Designing a minibinder against a plant ubiquitin-like domain

A leucine on a loop near the start of the target chain marked one edge of the site, which also took in a small sheet and a helical stretch near the C terminus. The target was a ubiquitin-like domain-containing protein from flowering plants (Mesangiospermae), and the binder was a helical protein of 83 residues. All structures and effects on binding were computed, and none was tested by experiment.

Target sequence: MKVFVKTLKGARFEIEVKPEDKVSDVKKIIETVQGADVYPAGQQMLIYQGKVLVDGSTLEENKVDDNSFIVVMLSKSKSPSGEGSTTSAAQATKVIFNNAAILMLI

Starting binder: DESEEEKEILLRIAIKIFKSNIRAIENAAKNASSSEFDKIIRAVEKLLTTIATFYIKNDFDDEEFQSLIERLIEIRFKLEENR

Modelled complex:
């Protein structure tokens, strides 16, 4: 079956997968297509209909169908450098980073 | 020794924080000049990473988190279309 992959930056491509393929297998396919220096499989997060897909599950278990759209993103990103002048976008970025440290604690 | 009540309280706080951050992004997008779109897009990407990482690390399978992630992805793609 064919699945469409979107990056957050708007690049689109399709991959051919099987319903029994694991999410980890799909990540390796994406790494091959995009390059390990851009999308290393170990840092990928795949999102389908708001659900983050877990490596050990299959596409069928996550109800991924033919012609579905999956979003790929990286799980680790550095904070952007702060701007000296503050805008609404800069403030939103700062709030997100400050809150992320709190949310990582249990 | 961690209680289920403590974990649930933290999850509720996280949901409220994520909703507040999404609202801030939506307001920034409404008022953004074209020169600000890239910064807003970066904020969306970082919030998505934060929410998705939190979802995985806590083994959290809640419809409200899934809805927040989906909403933020829609915002990201709308911003890209209007670039």
């Amino acid at each position: 079956m064919k699945v469409f992959v979107k990056t957050l930056k708007g690049a689109r491509f399709e991959i051919e997968v099987k319903p029994e393929d694991k999410v980890s297998d799909v990540k390796k396919i994406i790494e091959t297509v995009q390059g390990a220096d851009v999308y290393p499989a170990g840092q990928q997060m795949l999102i389908y209909q708001g659900k983050v897909l877990v490596d050990g599950s299959t596409l069928e278990e996550n109800k991924v169908d033919d012609n579905s759209f999956i979003v790929v993103m990286l799980s680790k990103s550095k904070s952007p450098s702060g701007e000296g002048s503050t805008t609404s976008a800069a403030q939103a970025t700062k709030v997100i980073f400050n809150n992320a440290a709190i949310l990582m604690l249990i | 020794d961690e209680s289920e009540e403590e974990k649930e309280i933290l999850l509720r706080i996280a949901i409220k924080i994520f909703k507040s951050n999404i609202r801030a992004i939506e307001n920034a997008a409404k008022n953004a000049s074209s020169s600000e779109f890239d910064k807003i897009i970066r904020a969306v990407e970082k919030l998505l990473t934060t929410i998705a990482t939190f979802y995985i690390k806590n083994d959290f399978d809640d419809e409200e988190f899934q809805s927040l992630i989906e909403r933020l992805i829609e915002i990201r793609f709308k911003l890209e279309e209007n670039r």

The starting binder had no reliable pose on the target. In each round a script made several swaps in the best binder so far, called the reference, and the variant was compared with it. Swap positions always refer to the binder.

Round 1. Swapping A to M at position 14, T to Y at 49 and E to S at 70 made predicted binding far stronger. A defined complex appeared, with a new contact on each binder helix. M14 lay against target V95 and I96. Y49 rested on target S75 and K76 and hydrogen-bonded to the K76 backbone, while S70 bonded to the backbone of target G50. The two larger side chains plausibly supplied missing surface, though no swap could be credited alone. This variant became the reference.

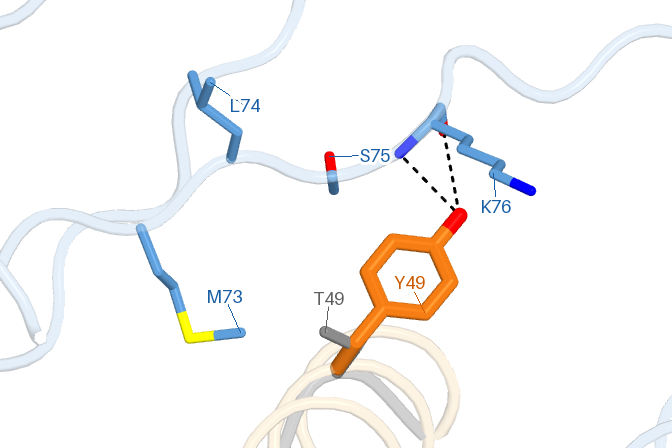
T to Y at position 49 near target S75 and K76, with the old binder laid onto the new pose, the old side chain gray, the new one orange and target residues blue. Here and below, any dashes link polar atoms that lie close in one sampled model; the discussion ignores those that don't recur across predictions.

Round 2. With T to I at position 50 and Q to D at 66, the binder was predicted to bind far more weakly. No reliable pose remained. Binder T50 had touched target V95, and Q66, on helix 3, had lain against target G50 and K51. Isoleucine added bulk and aspartate shortened the reach, but the contacts did not show which mattered.

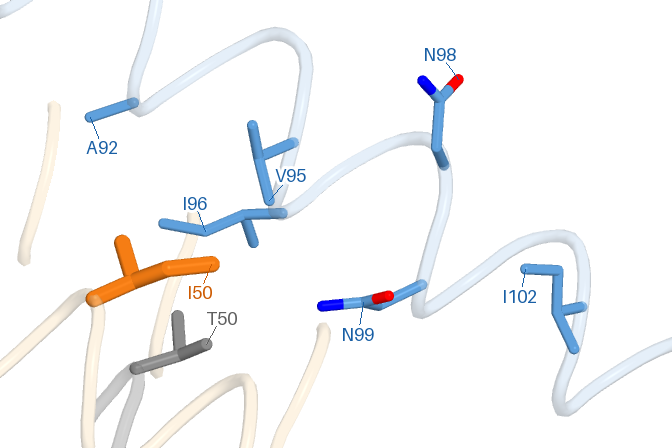
T to I at position 50, with target A92, V95 and I96.

Round 3. M to K at position 14, Y to F at 55 and E to K at 80 had a strongly negative predicted effect. The binder no longer settled in a clear position. Its M14 had covered target V95 and I96, Y55 had touched target V52, and E80 had met target K9. One new lysine may have put charge on a nonpolar patch, and the other beside a like charge.

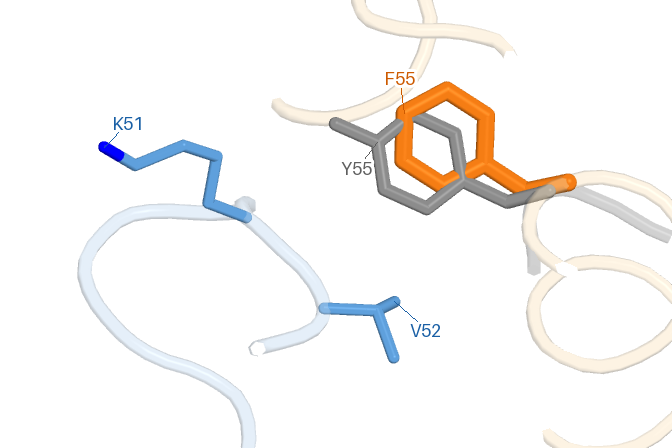
Y to F at position 55 near target K51 and V52, with the variant laid onto the earlier pose.

Round 4. Predicted binding was much weaker after M to A at position 14, I to V at 40 and Y to Q at 49. The model could not place the binder with confidence. Binder I40 had only grazed target I106, so the likelier costs were the loss of methionine from target V95 and I96 and of the ring from target S75 and K76.

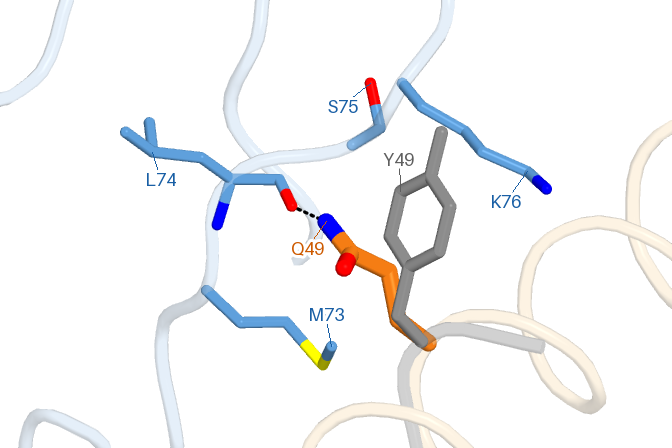
Y to Q at position 49, with target M73, S75 and K76.

Round 5. I to L at position 56 and R to Y at 76 left predicted binding about the same. Binder L56 still touched target V52, and Y76, like the arginine, lay on target L8 and hydrogen-bonded to its backbone. That contact apparently did not need a positive charge. Binder N21 and L47 also reached target I96, and F54 reached target A89, without net benefit. The reference was kept.

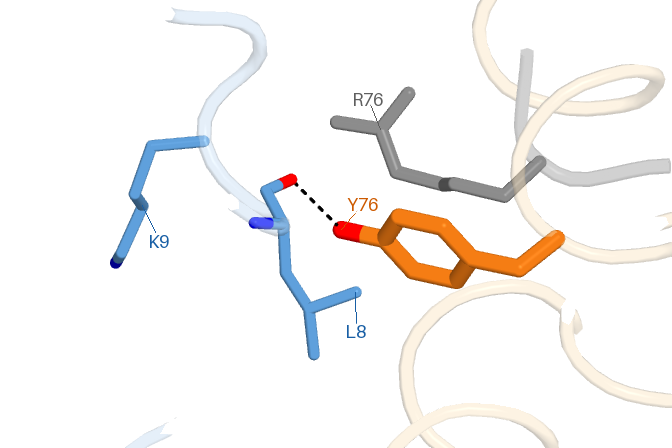
R to Y at position 76, with target L8 and K9.

Round 6. The variant with N to E at position 21, A to R at 24 and Q to Y at 66 was far inferior by the score. Its placement became uncertain. On helix 1, N21 had touched target L103, and A24 had brushed target L103 and I106. A ring at binder position 66 may have crowded target G50 and K51, but that swap was not isolated.

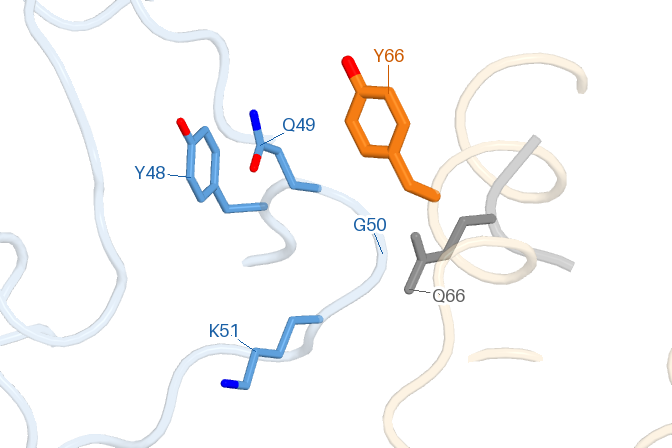
Q to Y at position 66, with target Q49, G50 and K51.

Round 7. After I to Y at position 17, A to W at 43 and F to L at 77, the binder was predicted to bind worse. The pose shifted, and binder residue 17 moved from target N99 to I102. Binder A43 had grazed target I102, whereas tryptophan found no steady partner. Binder L77 kept target K6 and L8 but lost V71, suggesting that the ring had spanned this part of the sheet better.

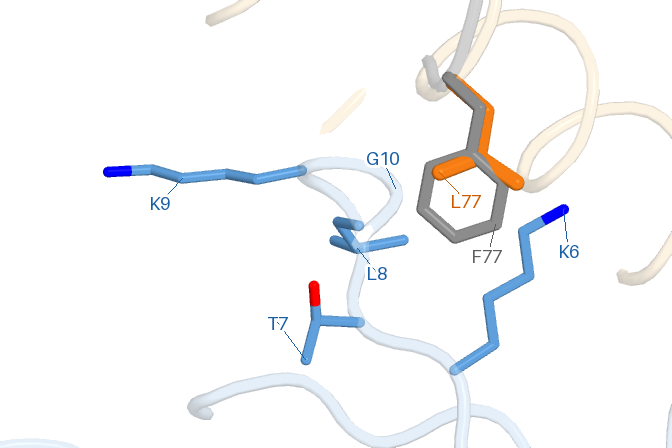
F to L at position 77 near target K6, T7 and L8, with the old binder laid onto the new pose.

Round 8. I to V at position 17, L to K at 48 and Y to A at 49 weakened predicted binding greatly. No dependable complex emerged. Binder I17 had touched target N99, and L48 had sat on target L8 and M73, a greasy surface probably ill suited to lysine. Alanine also removed the ring that had covered target S75 and K76.

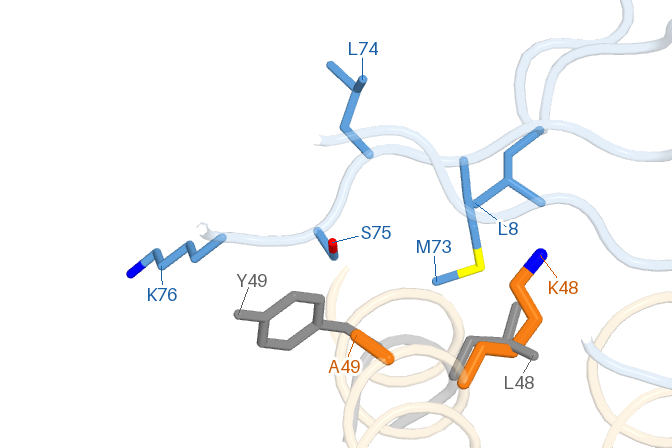
Y to A at position 49 and L to K at 48 near target L8, M73, S75 and K76, with the variant laid onto the earlier pose.

Round 9. The predicted effect of F to M at position 18, K to A at 46 and F to P at 77 was sharply negative. The pose was lost. Binder F18 had met target N99, K46 had met target I102, and F77 had covered target K6, L8 and V71. Proline lacks a backbone NH, so it may have distorted helix 3 as well as removing the ring.

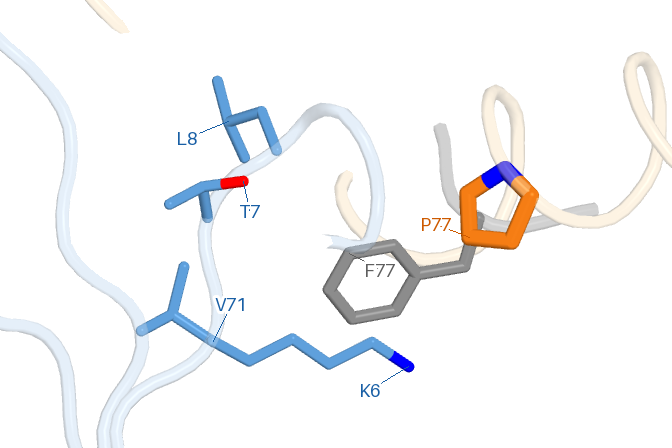
F to P at position 77 near target K6, L8 and V71, with the variant laid onto the earlier pose.

Round 10. With Y to F at position 49, F to L at 77 and E to K at 80, the design was predicted to bind far worse. It had no trustworthy placement. Binder residue 49 lost a hydroxyl, possibly its link to the target K76 backbone. Binder residue 77 offered less surface to target K6, L8 and V71, and residue 80 again brought positive charge toward target K9. Any of these could have contributed.

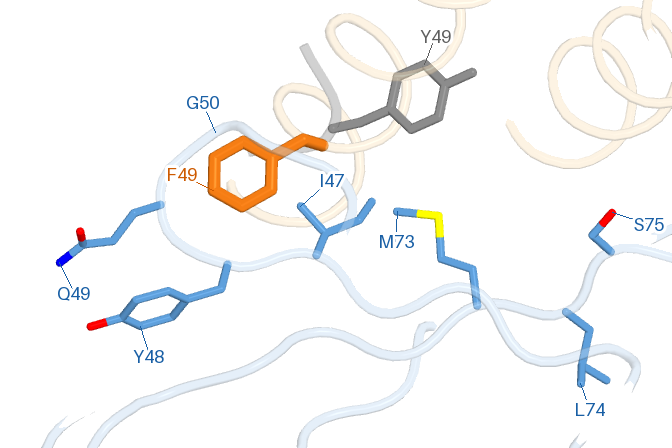
Y to F at position 49, with target I47, M73 and S75.

Round 11. R to E at position 42 and K to E at 46 gave stronger predicted binding. Binder R42 had lacked a steady partner, and K46 had lain on target I102. Both glutamates now lightly touched target K76, and E46 also brushed target V95 and N99. With contacts so faint, a better charge match between helix 2 and that lysine seemed the likeliest explanation. The variant became the reference.

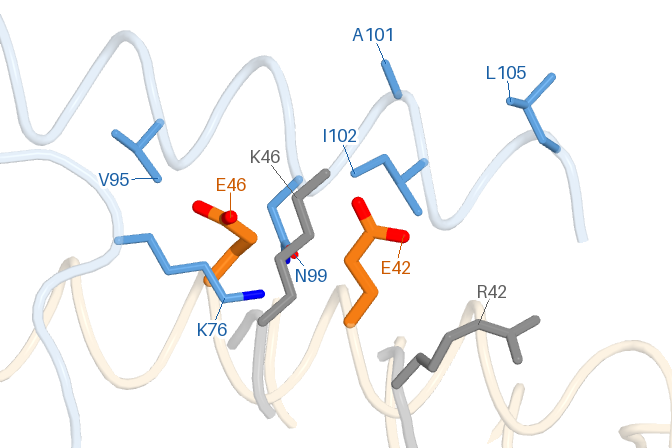
K to E at position 46 and R to E at 42, with target K76, V95, N99 and I102.

Round 12. Predicted binding was essentially unchanged by E to K at position 36, F to N at 54 and K to P at 57. The pose moved. Binder residue 36 left target I106, the previously unengaged residue 54 met target Q91, and the light touch of residue 57 passed from target S88 to V54. Binder F18 gained target V95 while I56 lost target V52. Gains and losses perhaps cancelled, and the reference stayed.

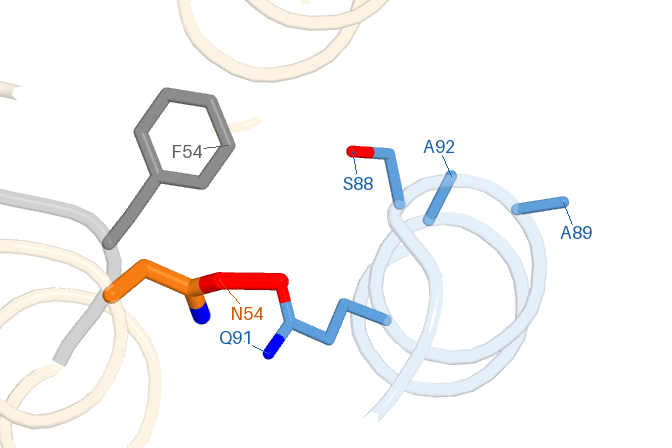
F to N at position 54, with target S88, Q91 and A92.

Round 13. A to K at position 43, L to A at 48 and I to A at 56 made the design far inferior by the score. The model found no convincing pose. Binder A43 had touched target L103, L48 had covered target L8 and M73, and I56 had met target V52. Trimming two nonpolar side chains and adding charge beside a leucine probably undermined the hydrophobic contact.

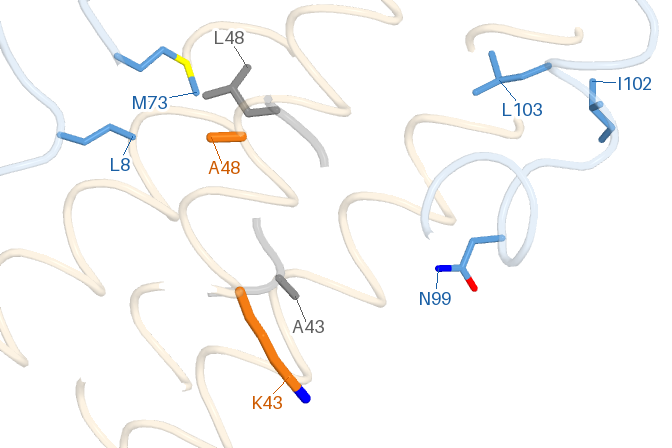
A to K at position 43 and L to A at 48, with target L8, M73, I102 and L103.

Round 14. With N to E at position 21, A to M at 43 and Y to Q at 55, the binder was predicted to bind more tightly. Binder N21 had only grazed target I96 and A100, whereas E21 rested on I96. Binder M43 extended alanine's contact with target L103 to N99 and I102, perhaps because a flexible nonpolar chain fitted where tryptophan and lysine had not. Binder Q55 replaced the ring's packing on target K51 and V52 with hydrogen bonds to the G50 and V52 backbone. All three swaps were carried forward.

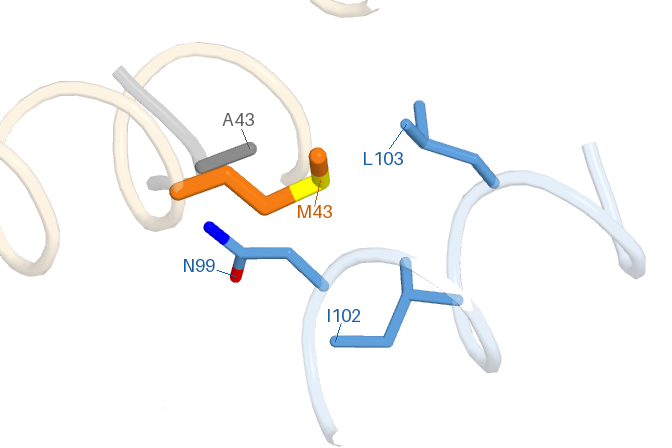
A to M at position 43, with target N99, I102 and L103.

Round 15. S to R at position 20, F to L at 65 and E to N at 74 had a positive predicted effect. None of these residues held a steady target contact before or after, so the contacts did not explain the gain. This variant became the reference.

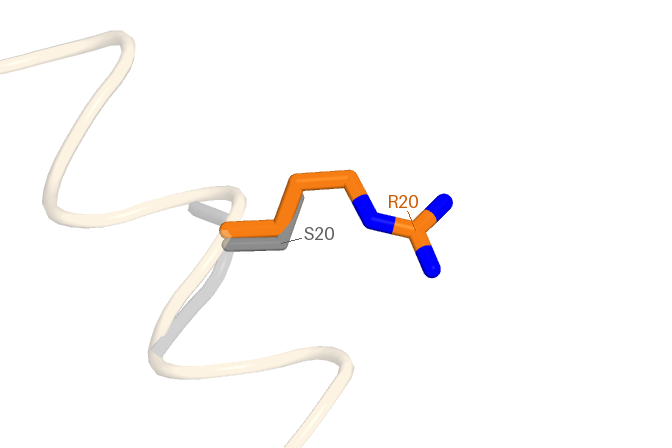
S to R at position 20, with no target residue close enough to be drawn.

Round 16. A to R at position 24 and Q to D at 66 made no appreciable difference to predicted binding. Binder residue 24 traded a faint touch on target L103 for packing on A100. Binder D66 kept target G50 and K51 and formed a salt bridge with K51, as did binder D61, while F54 reached target S88. Exposed salt bridges often barely repay the cost of displacing water, which may have applied here. The reference was retained.

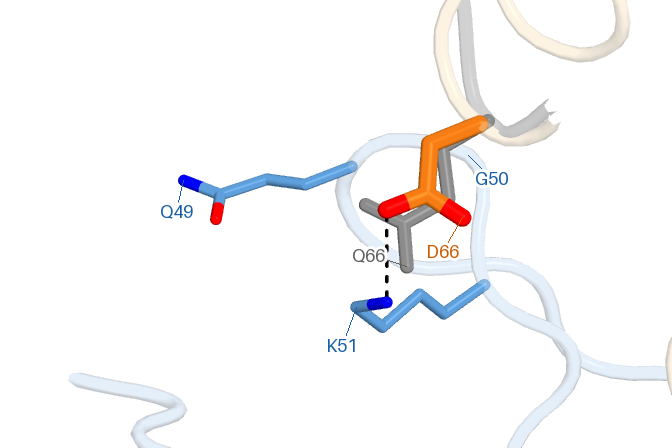
Q to D at position 66, with target Q49, G50 and K51.

Round 17. Predicted binding was far weaker with L to F at position 48 and E to L at 80. Binder F48 kept target M73 but exchanged L8 for I47, and L80 still touched target K9, now without an opposite charge. Binder E45 lost target L8 and I69 lost target I47, although T50 gained target V95. The larger ring may have disturbed its neighbors' packing, but the lost charge could also have mattered.

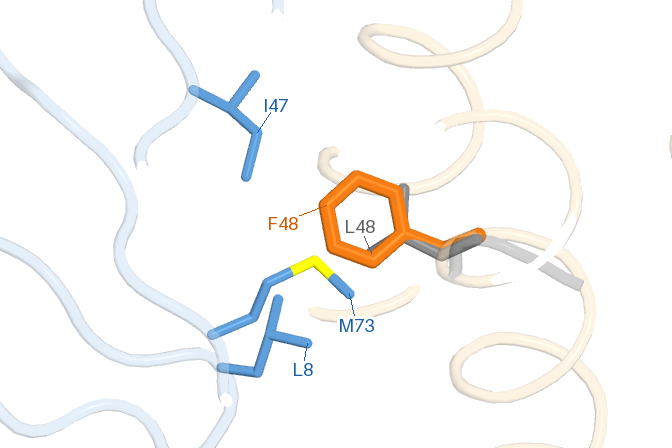
L to F at position 48, with target L8, I47 and M73.

Round 18. The variant with I to M at position 41, T to I at 50 and I to L at 56 was predicted to bind worse. Binder residue 41 had no steady contact in either form. Binder T50 had sat on target A92, but isoleucine only skimmed I96. Binder L56 kept target V52 and lost V54, and binder R76 came close to the like charge of target K9. Both variants carrying I50 had fared poorly, hinting that threonine fitted better.

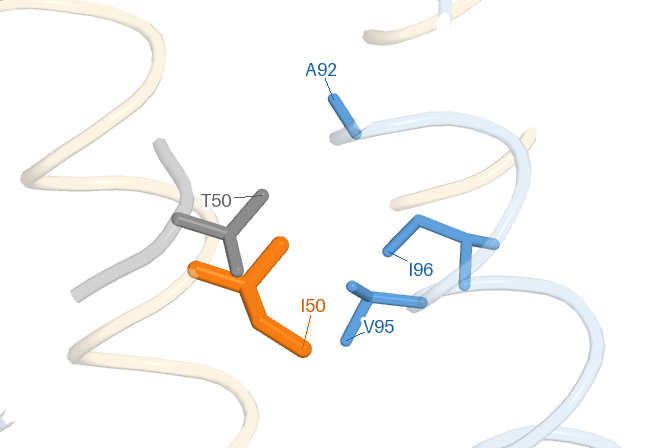
T to I at position 50, with target A92, V95 and I96.

Round 19. A to R at position 24, N to H at 58 and Q to D at 66 left the design level with the reference by the score. Binder R24 brushed target A100 as well as L103, and H58 reduced asparagine's hydrogen bond with target S88 to a light touch. Binder D66 and D61 again formed salt bridges with target K51, again without overall gain. The swaps were not kept.

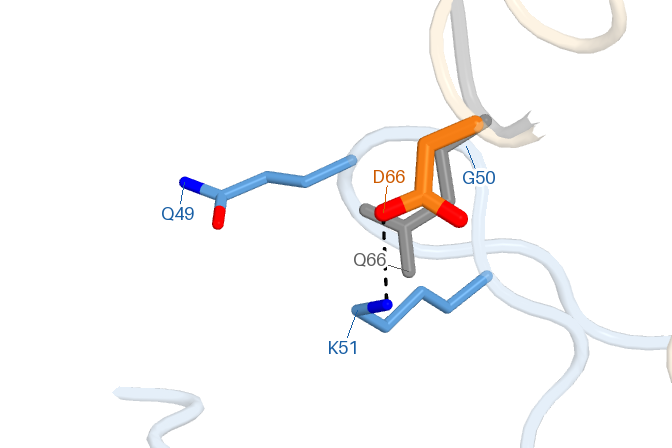
Q to D at position 66, with target G50 and K51.

The best design came from round 15 and also carried the swaps of rounds 1, 11 and 14. It had a confidently modeled interface and was predicted to bind far better than the start.

Final binder: DESEEEKEILLRIMIKIFKREIRAIENAAKNASSSEFDKIIEMVEELLYTIATFQIKNDFDDEELQSLISRLINIRFKLEENR

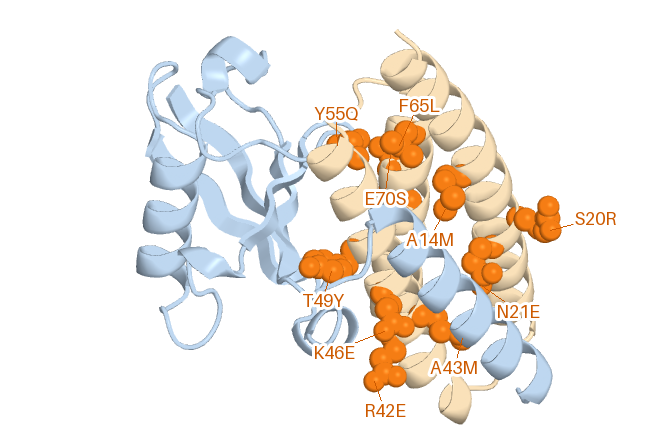
The final complex, with the target pale blue, the binder pale orange and side chains that differ from the start as orange spheres.

The predictions favored a binder that covered two nonpolar surfaces, although grouped swaps left each single preference tentative. On the target's sheet and adjoining loops, binder L48 lay on L8 and M73, binder F77 on K6, L8 and V71, binder I69 and I73 on I47, and binder Y49 on M45 and S75. On the target's helical stretch, binder I17, F18 and E21 gathered around I96, binder T50 sat on A92, and a flexible methionine at binder position 43 reached N99, I102 and L103. Binder M14 was retained but was no longer among the final contacts.

Around these surfaces, the models favored polar side chains able to bond to exposed backbone: binder Q55 and S70 at target G50, and binder R76 at target L8. They also favored acidic residues near the target's lysines, with binder E42, E45 and E46 on the helix facing K76 and binder E80 beside K9. Extra salt bridges to target K51 brought no predicted gain. The changes to avoid, judging by the variants that contained them, were replacing binder L48, Y49, F77 or E80, placing lysine against the nonpolar surfaces, and putting tryptophan at binder position 43 or isoleucine at 50.